# Mutating a minibinder against ribosomal protein bS16

The target is bS16, a small ribosomal subunit protein from the Terrabacteria group: MLRIRLSRTGRKNAPSYRIIVADQKAARDGAHVDRIGHYNPTTDPMTLSIDSEKAQKWLANGAQPTIRVTKLFKKEGIIK

The starting design is a 74-residue minibinder: DEEIEDAIDEIKDFVYEVGSPEGQFKNKHALYVSREDYIEDYNLLYKIYEKYKDTEKGKELKKRLDEFLKLINQ

Backbone model:
């Protein structure tokens, strides 16, 4: 099953993420199928960039977002 | 089994976010996710913990949930 999840990026002590699609058996920092955005909760304003077309494609293919990604998708209007 | 693994991964991210100097609540513009949003997430993950509480992974999740709660109450 494919997951849509956050993958840590950037420096120590600086939370920053790519939003990725990966097989649920893959390590979080391992191989991924696609990158669909990035998220940095520490910038002002907060950095959130999601490719809506890619996100909707992967959701239609059955990819399951994590709790945090679900909230980000709702914020961007990608899901209900 | 995958549900508990996902929960552990997510709480580790939450601890990382609030435990870093740039992610702490003391930085009033630091996080898109409010304290209230984090508490909601904590409660959802706690329900997953309750389903697995007698397992090693459930105990790991509980330990990290406790760590997270201390951090957001600072």
């Amino acid at each position: 099953m494919l997951r849509i999840r956050l993958s840590r990026t950037g420096r120590k002590n600086a939370p920053s993420y790519r939003i990725i699609v990966a097989d649920q058996k893959a390590a979080r920092d391992g191989a991924h199928v696609d990158r669909i955005g990035h998220y940095n909760p520490t910038t002002d304003p907060m950095t959130l960039s999601i490719d809506s077309e890619k996100a909707q494609k992967w959701l239609a293919n059955g990819a399951q977002p994590t709790i945090r990604v679900t909230k980000l998708f709702k914020k961007e209007g990608i899901i209900k | 089994d995958e549900e508990i693994e996902d929960a552990i991964d997510e709480i580790k991210d939450f601890v990382y976010e609030v435990g870093s100097p740039e992610g702490q609540f003391k930085n009033k513009h630091a996080l898109y996710v409010s304290r209230e949003d984090y508490i909601e997430d904590y409660n959802l993950l706690y329900k997953i913990y309750e389903k697995y509480k007698d397992t090693e992974k459930g105990k790991e999740l509980k330990k990290r949930l406790d760590e997270f709660l201390k951090l957001i109450n600072q």

The site is rich in positive charge. The binder's first helix lies against target R3, R8, R28 and R68, along with target P15, Y17 and T66. Its second helix meets target I67 and K71.

All structures and binding effects here are model predictions, and experiments might show otherwise. Each round mutates the binder's parent sequence, meaning the best design so far, and is compared with it.

## Round 1: Y32→H

Q: Binder Y32, in a loop, only grazes target Y39, K71 and K75. What does histidine do here?

A: The variant is a better predicted binder and becomes the parent sequence. H32 makes a backbone-to-backbone hydrogen bond with target P41, bonds to the target T43 backbone and rests against target M46. Binder L31 gains contact with target T42. The smaller ring may let the two loops settle together.

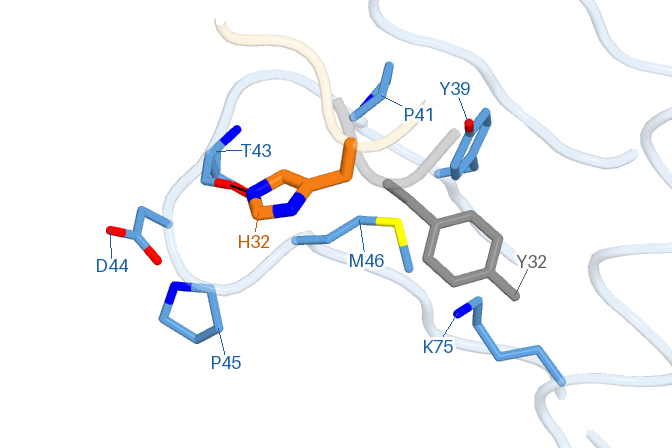
Y32→H near target P41, T43 and M46, with the old side chain gray, the new one orange and target residues blue. Throughout, dashed lines are the polar contacts of just the one model drawn; some don't hold up in repeat predictions, and the text doesn't count them.

## Round 2: E17→R/P21→A/Y38→N

Q: In the first helix, binder E17 touches target P15, hydrogen-bonds to target Y17 and forms a salt bridge with target R68. Binder P21 (loop) and Y38 (second helix) skim target N13 and R68, respectively. How does replacing all three fare?

A: It is predicted to bind far worse and is dropped. No reliable bound arrangement emerges. Arginine at 17 plausibly repels target R68, although the other mutations may contribute.

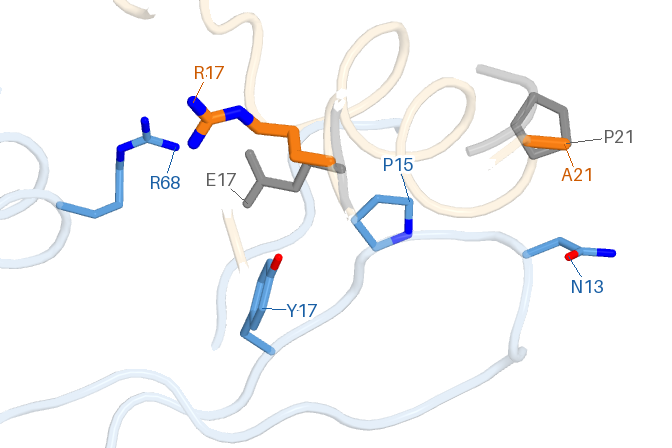
E17→R/P21→A with target N13, P15, Y17 and R68.

## Round 3: D6→Y/E10→N/L31→T

Q: In the first helix, binder D6 pairs with target R3, while binder E10 touches target T66 and hydrogen-bonds to the backbone of target I67 and R68. Binder loop residue L31 meets target P15, P41 and T42. What follows from these mutations?

A: The combination underperforms in silico and is not kept. The binder shifts: Y6 spreads over target R3, Q64, T66 and I67, N10 loses the bond to target R68, and T31 just brushes target P41. Removing two acids may weaken attraction to this basic surface.

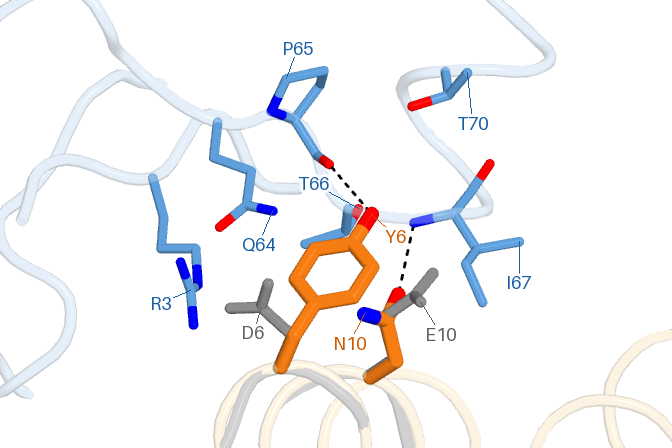
D6→Y/E10→N with target R3 and Q64 through I67.

## Round 4: F14→Q/S20→W/L44→W

Q: Binder F14 (first helix) lies against target R68, S20 (loop) against target P15, and L44 (second helix) against target I67. What do a glutamine and two tryptophans bring?

A: This is a poorer predicted binder, so the parent sequence stays. W20 reaches target R8, K12, P15 and Y17, W44 remains on target I67, and Q14 makes little contact. The salt bridge from binder D13 to target R8 disappears, as does the hydrogen bond from binder E17 to target Y17. Added bulk may be displacing useful polar contacts.

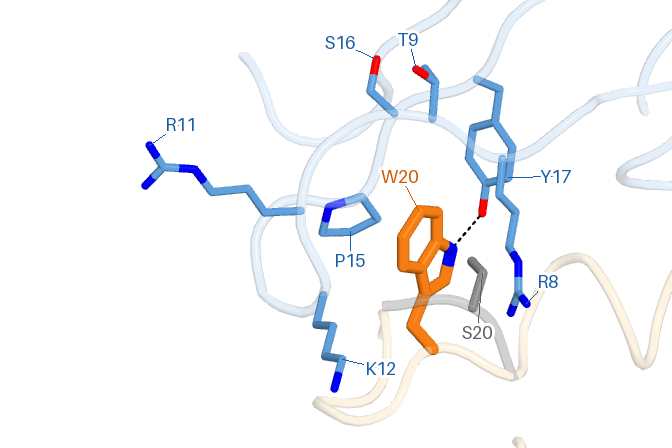
S20→W with target R8, K12, P15 and Y17.

## Round 5: F14→L

Q: What if binder F14, resting on target R68, alone becomes leucine?

A: Leucine outperforms phenylalanine in silico and is carried forward. It still touches target R68, which binder E10 now also leans on, and binder Y16 gains a hydrogen bond to the target N13 backbone. Some packing elsewhere is lost. A smaller nonpolar side chain may fit more easily beside the arginine.

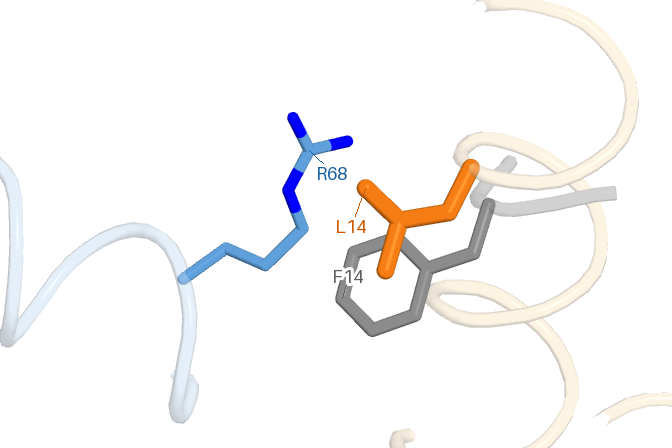
F14→L beside target R68.

## Round 6: D9→W/L45→H/F68→L

Q: Binder D9 (first helix) touches target R28, L45 (second helix) scarcely reaches target I67, and F68 (third helix) has no lasting target contact. How does this trio of mutations compare?

A: It is computed to be favorable, and all three are kept. W9 lies against target R28, H45 meets target I67, and binder D6 gains salt bridges with target R5 and R28, though binder D13 loses its bridge to the latter. Tryptophan's broad ring suits an arginine neighbor, which may explain the gain, but no mutation is isolated.

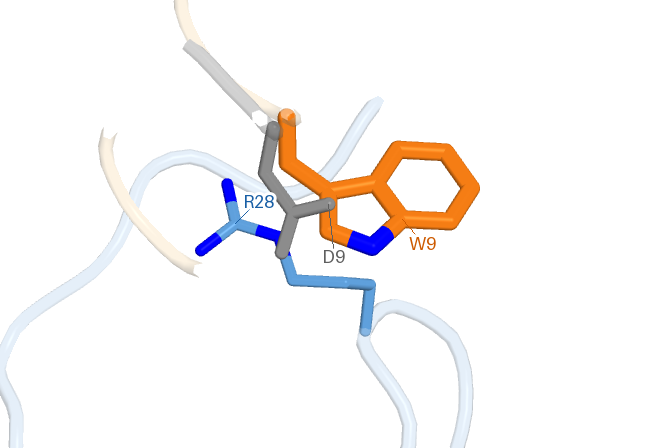
D9→W beside target R28.

## Round 7: D6→L/K12→E/L31→N

Q: Binder D6 now bridges to target R3, R5 and R28. Binder K12, on the same helix, has no steady partner, and binder L31 grazes target P41 and T42. What happens when all three change?

A: The variant is predicted to bind better and becomes the parent sequence. L6 rests on target R3, E12 forms a salt bridge with target R28, and N31 stays peripheral. Binder D13 regains its bridge to target R28, and binder W9 adds contact with target R5. Moving an acid from position 6 to 12 while removing a lysine may suit this arginine cluster.

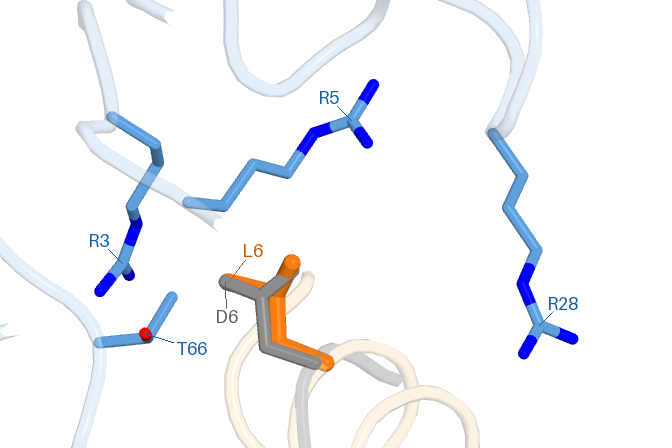
D6→L with target R3, R5, R28 and T66.

## Round 8: H45→Y

Q: Binder H45 sits against target I67. How does a larger ring do?

A: Tyrosine is computed to be strongly unfavorable, so histidine stays. Y45 still touches target I67, but binder D37 loses its salt bridge to target K71. The ring may nudge the second helix, though the contacts hardly explain so large an effect.

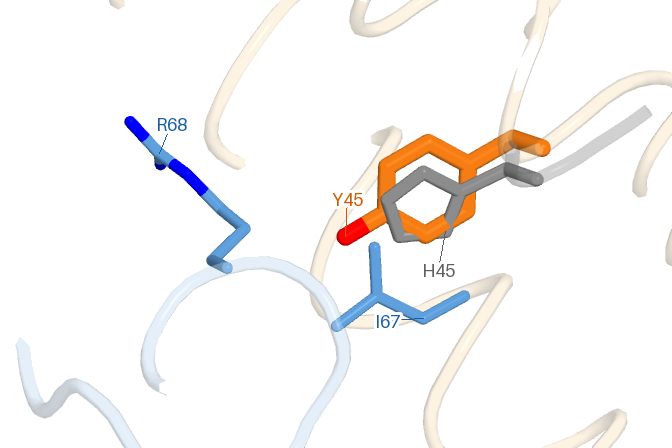
H45→Y near target I67 and R68.

## Round 9: E17→G

Q: Binder E17 touches target P15 and P41, hydrogen-bonds to target Y17 and pairs with target R68. What does removing its side chain do?

A: The variant underperforms in silico and is set aside. G17 makes backbone hydrogen bonds with target R8 and N13, which apparently cannot replace the glutamate's contacts. Glycine also tends to destabilize helices.

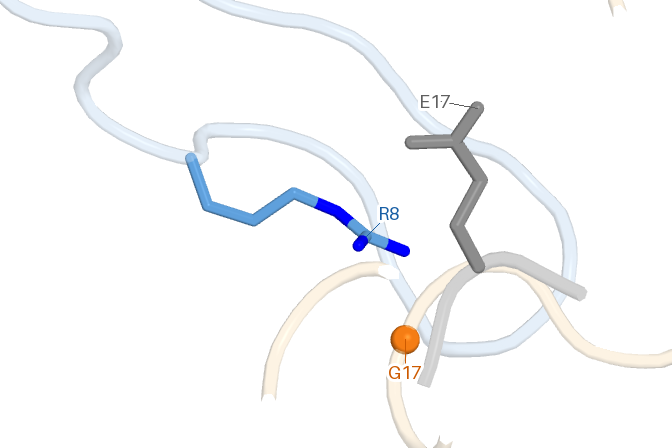
E17→G near target R8.

## Round 10: E10→K

Q: Binder E10 hydrogen-bonds to target T66 and the target R68 backbone. What is the effect of reversing its charge?

A: Lysine gives a far poorer predicted binder and is rejected. The complex has no dependable modelled geometry. Glutamate probably accepts hydrogen bonds at the start of a target helix, where backbone NH groups are exposed. Lysine's side chain cannot do that.

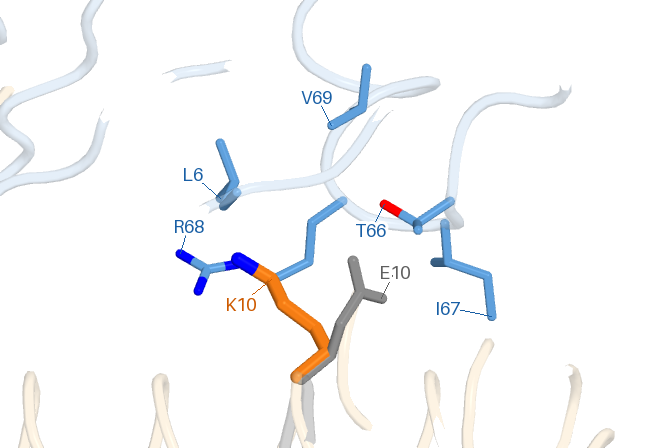
E10→K with target T66 through V69.

## Round 11: L14→F/H32→Y/H45→L

Q: Binder L14, H32 and H45 now touch target R68, D44 and I67, respectively. How do the starting residues fare in this newer background?

A: They underperform by a wide margin in silico and are not restored. F14 and L45 keep the same partners, while Y32 meets target M46 and K75. Binder E10 trades its hydrogen bond to target T66 for one to the target I67 backbone. Rounds 1 and 5 suggest that both aromatic rings contribute to the loss.

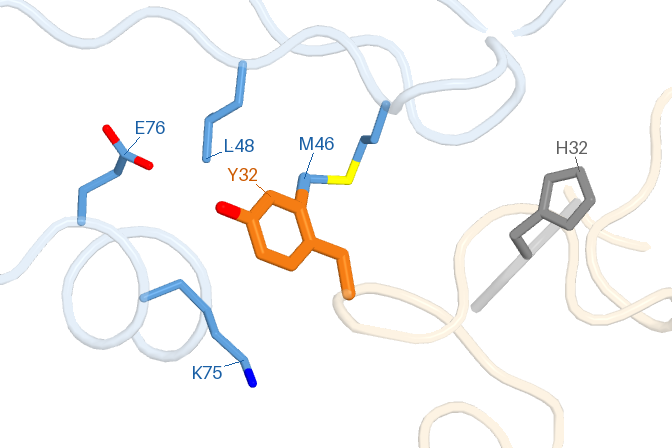
H32→Y near target M46 and K75.

## Round 12: L6→K/L14→Q/E17→S

Q: Binder L6 and L14 lean on target R3 and R68, respectively, and binder E17 links target Y17 and R68. What comes of these first-helix mutations?

A: The design is predicted to bind much worse and is discarded. It cannot be placed on the target with confidence. Adding a positive charge while removing an acid and nonpolar packing probably suits the arginines poorly.

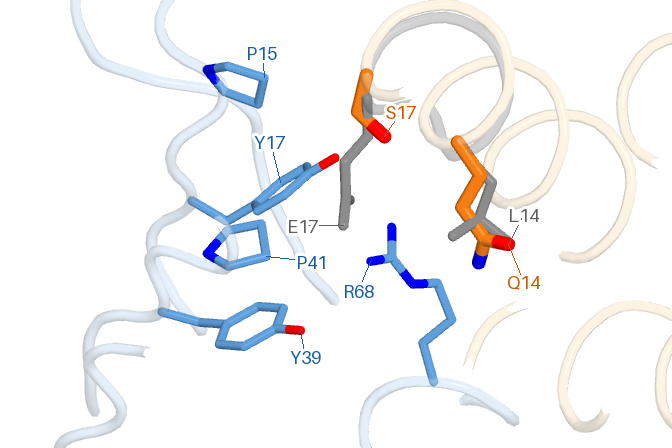
L14→Q/E17→S with target P15, Y17, P41 and R68.

## Round 13: E10→S

Q: Binder E10 bonds to target T66 and R68. How does a small, neutral hydrogen-bonding residue compare?

A: Serine is computed to be highly unfavorable, and glutamate stays. No convincing complex forms in the model. Serine likely lacks the necessary reach and charge, so repulsion need not be the whole explanation for round 10.

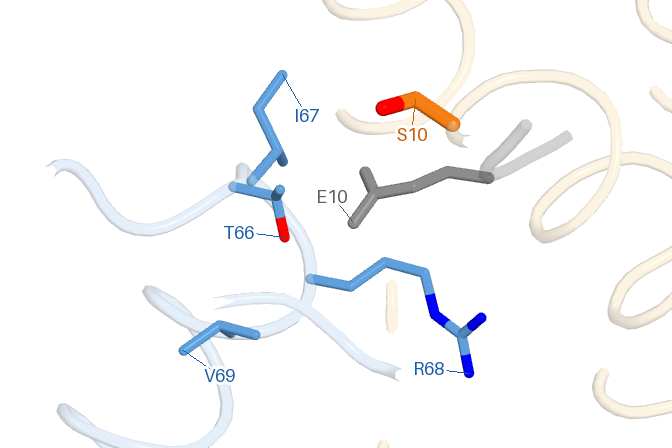
E10→S with target T66 through V69.

## Round 14: E10→I/Y16→K/V33→I

Q: Binder E10 engages target T66 and R68, Y16 (first helix) covers target R8 and P15, and V33 (loop) touches target P41. What results from changing them together?

A: The result is a much poorer predicted binder, which is not kept. Its placement is uncertain. Isoleucine cannot make glutamate's hydrogen bonds, and lysine may repel target R8, but their effects cannot be separated.

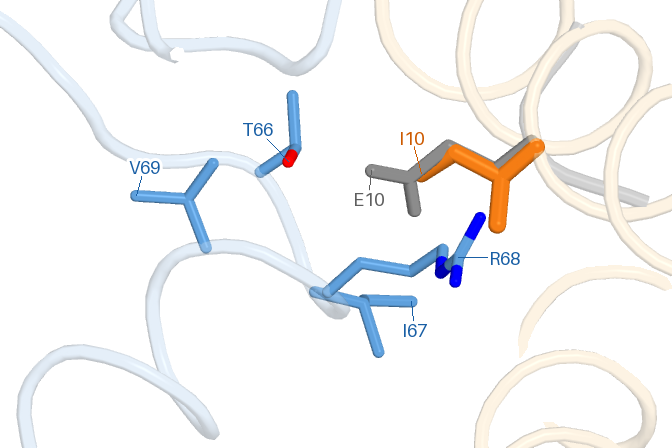
E10→I with target T66 through V69.

## Round 15: D1→P

Q: Binder D1, at the chain's tip, has no persistent target contact. What does proline change?

A: Predicted binding is about the same, and the parent sequence stays. P1 touches target Q24 and K25, but contacts from a presumably mobile terminus may count for little.

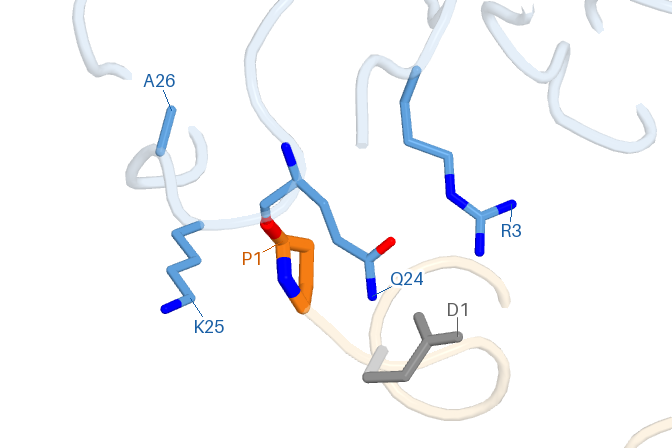
D1→P near target Q24 and K25.

## Round 16: E10→Q/V33→F/L44→R

Q: Binder E10 bonds to target T66 and R68, V33 meets target P41, and L44 lies against target I67 and K71. How does this set perform?

A: It is predicted to bind far worse and is dropped. The binder shifts, with Q10 bonding to the target P65 backbone, F33 moving to target K71 and K75, and R44 finding no stable partner. Binder W9 and E12 both lose target R28. Neutralizing position 10 and adding positive charge near target K71 may each contribute.

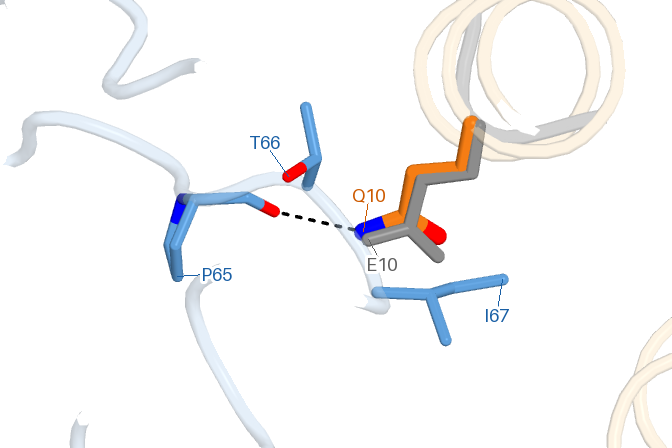
E10→Q with target P65, T66 and I67.

## Round 17: Y16→L

Q: Binder Y16 rests on target R8 and P15. What happens with leucine?

A: The two perform about equally in silico, and tyrosine is retained. L16 touches only target R8, suggesting that the aromatic ring is dispensable.

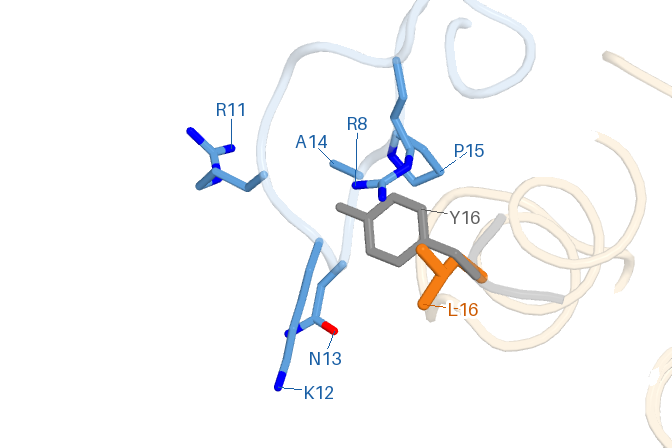
Y16→L near target R8 and P15.

## Round 18: H32→Y/V33→I/H45→G

Q: Binder H32, V33 and H45 contact target D44, P41 and I67, respectively. What do two larger loop residues and a helical glycine do?

A: They underperform heavily in silico and are not adopted. No trustworthy binding arrangement appears. Tyrosine undoes round 1, and glycine may both forfeit contact with target I67 and loosen the second helix.

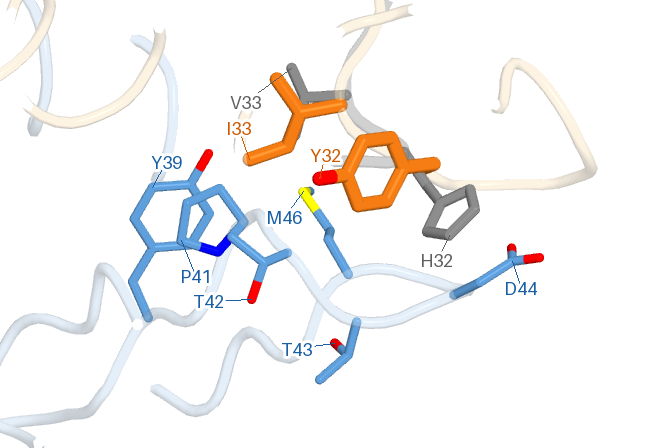
H32→Y/V33→I with target P41 through D44 and M46.

## What bS16 wants from a binder

The best design comes from round 7 and is predicted to bind far better than the start, with a confidently modelled interface. It carries D6→L/D9→W/K12→E/F14→L/L31→N/Y32→H/L45→H/F68→L.

Its sequence is: DEEIELAIWEIEDLVYEVGSPEGQFKNKHANHVSREDYIEDYNLHYKIYEKYKDTEKGKELKKRLDELLKLINQ

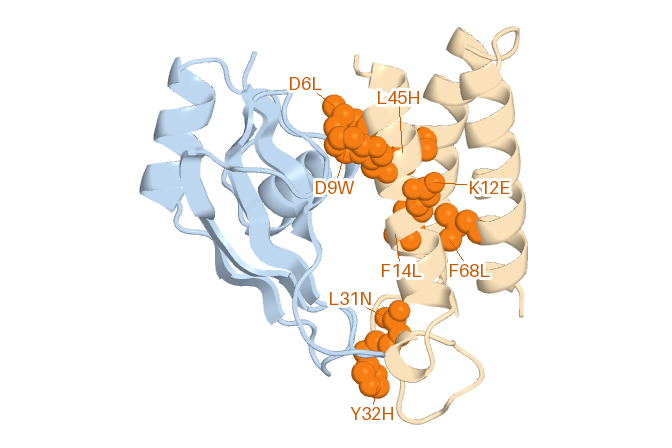
The final complex, with the target pale blue, the binder pale orange and side chains that differ from the start as orange spheres.

The predictions favor well-placed acids. Binder E10 holds target T66 and the target R68 backbone, binder E17 links target Y17 and R68, and every tested variant lacking either underperforms in silico. Binder E12 and D13 pair with target R28, and D13 also with target R8. Binder D37, E40 and D41 surround target K71, although these three are never mutated.

Between the charges, the predictions favor moderate size: leucine at binder position 14 against target R68, histidine at 32 beside target D44, and histidine over tyrosine at 45 against target I67. Binder L6, W9 and E12 appear to suit the cluster of target R3, R5 and R28, but their support comes only from combined mutations. Binder position 1 tolerates proline, and 16 tolerates leucine.

The predictions argue against losing the glutamates at binder positions 10 and 17, adding positive charge opposite the target's arginines and lysines, and placing larger rings at binder positions 14, 32 or 45.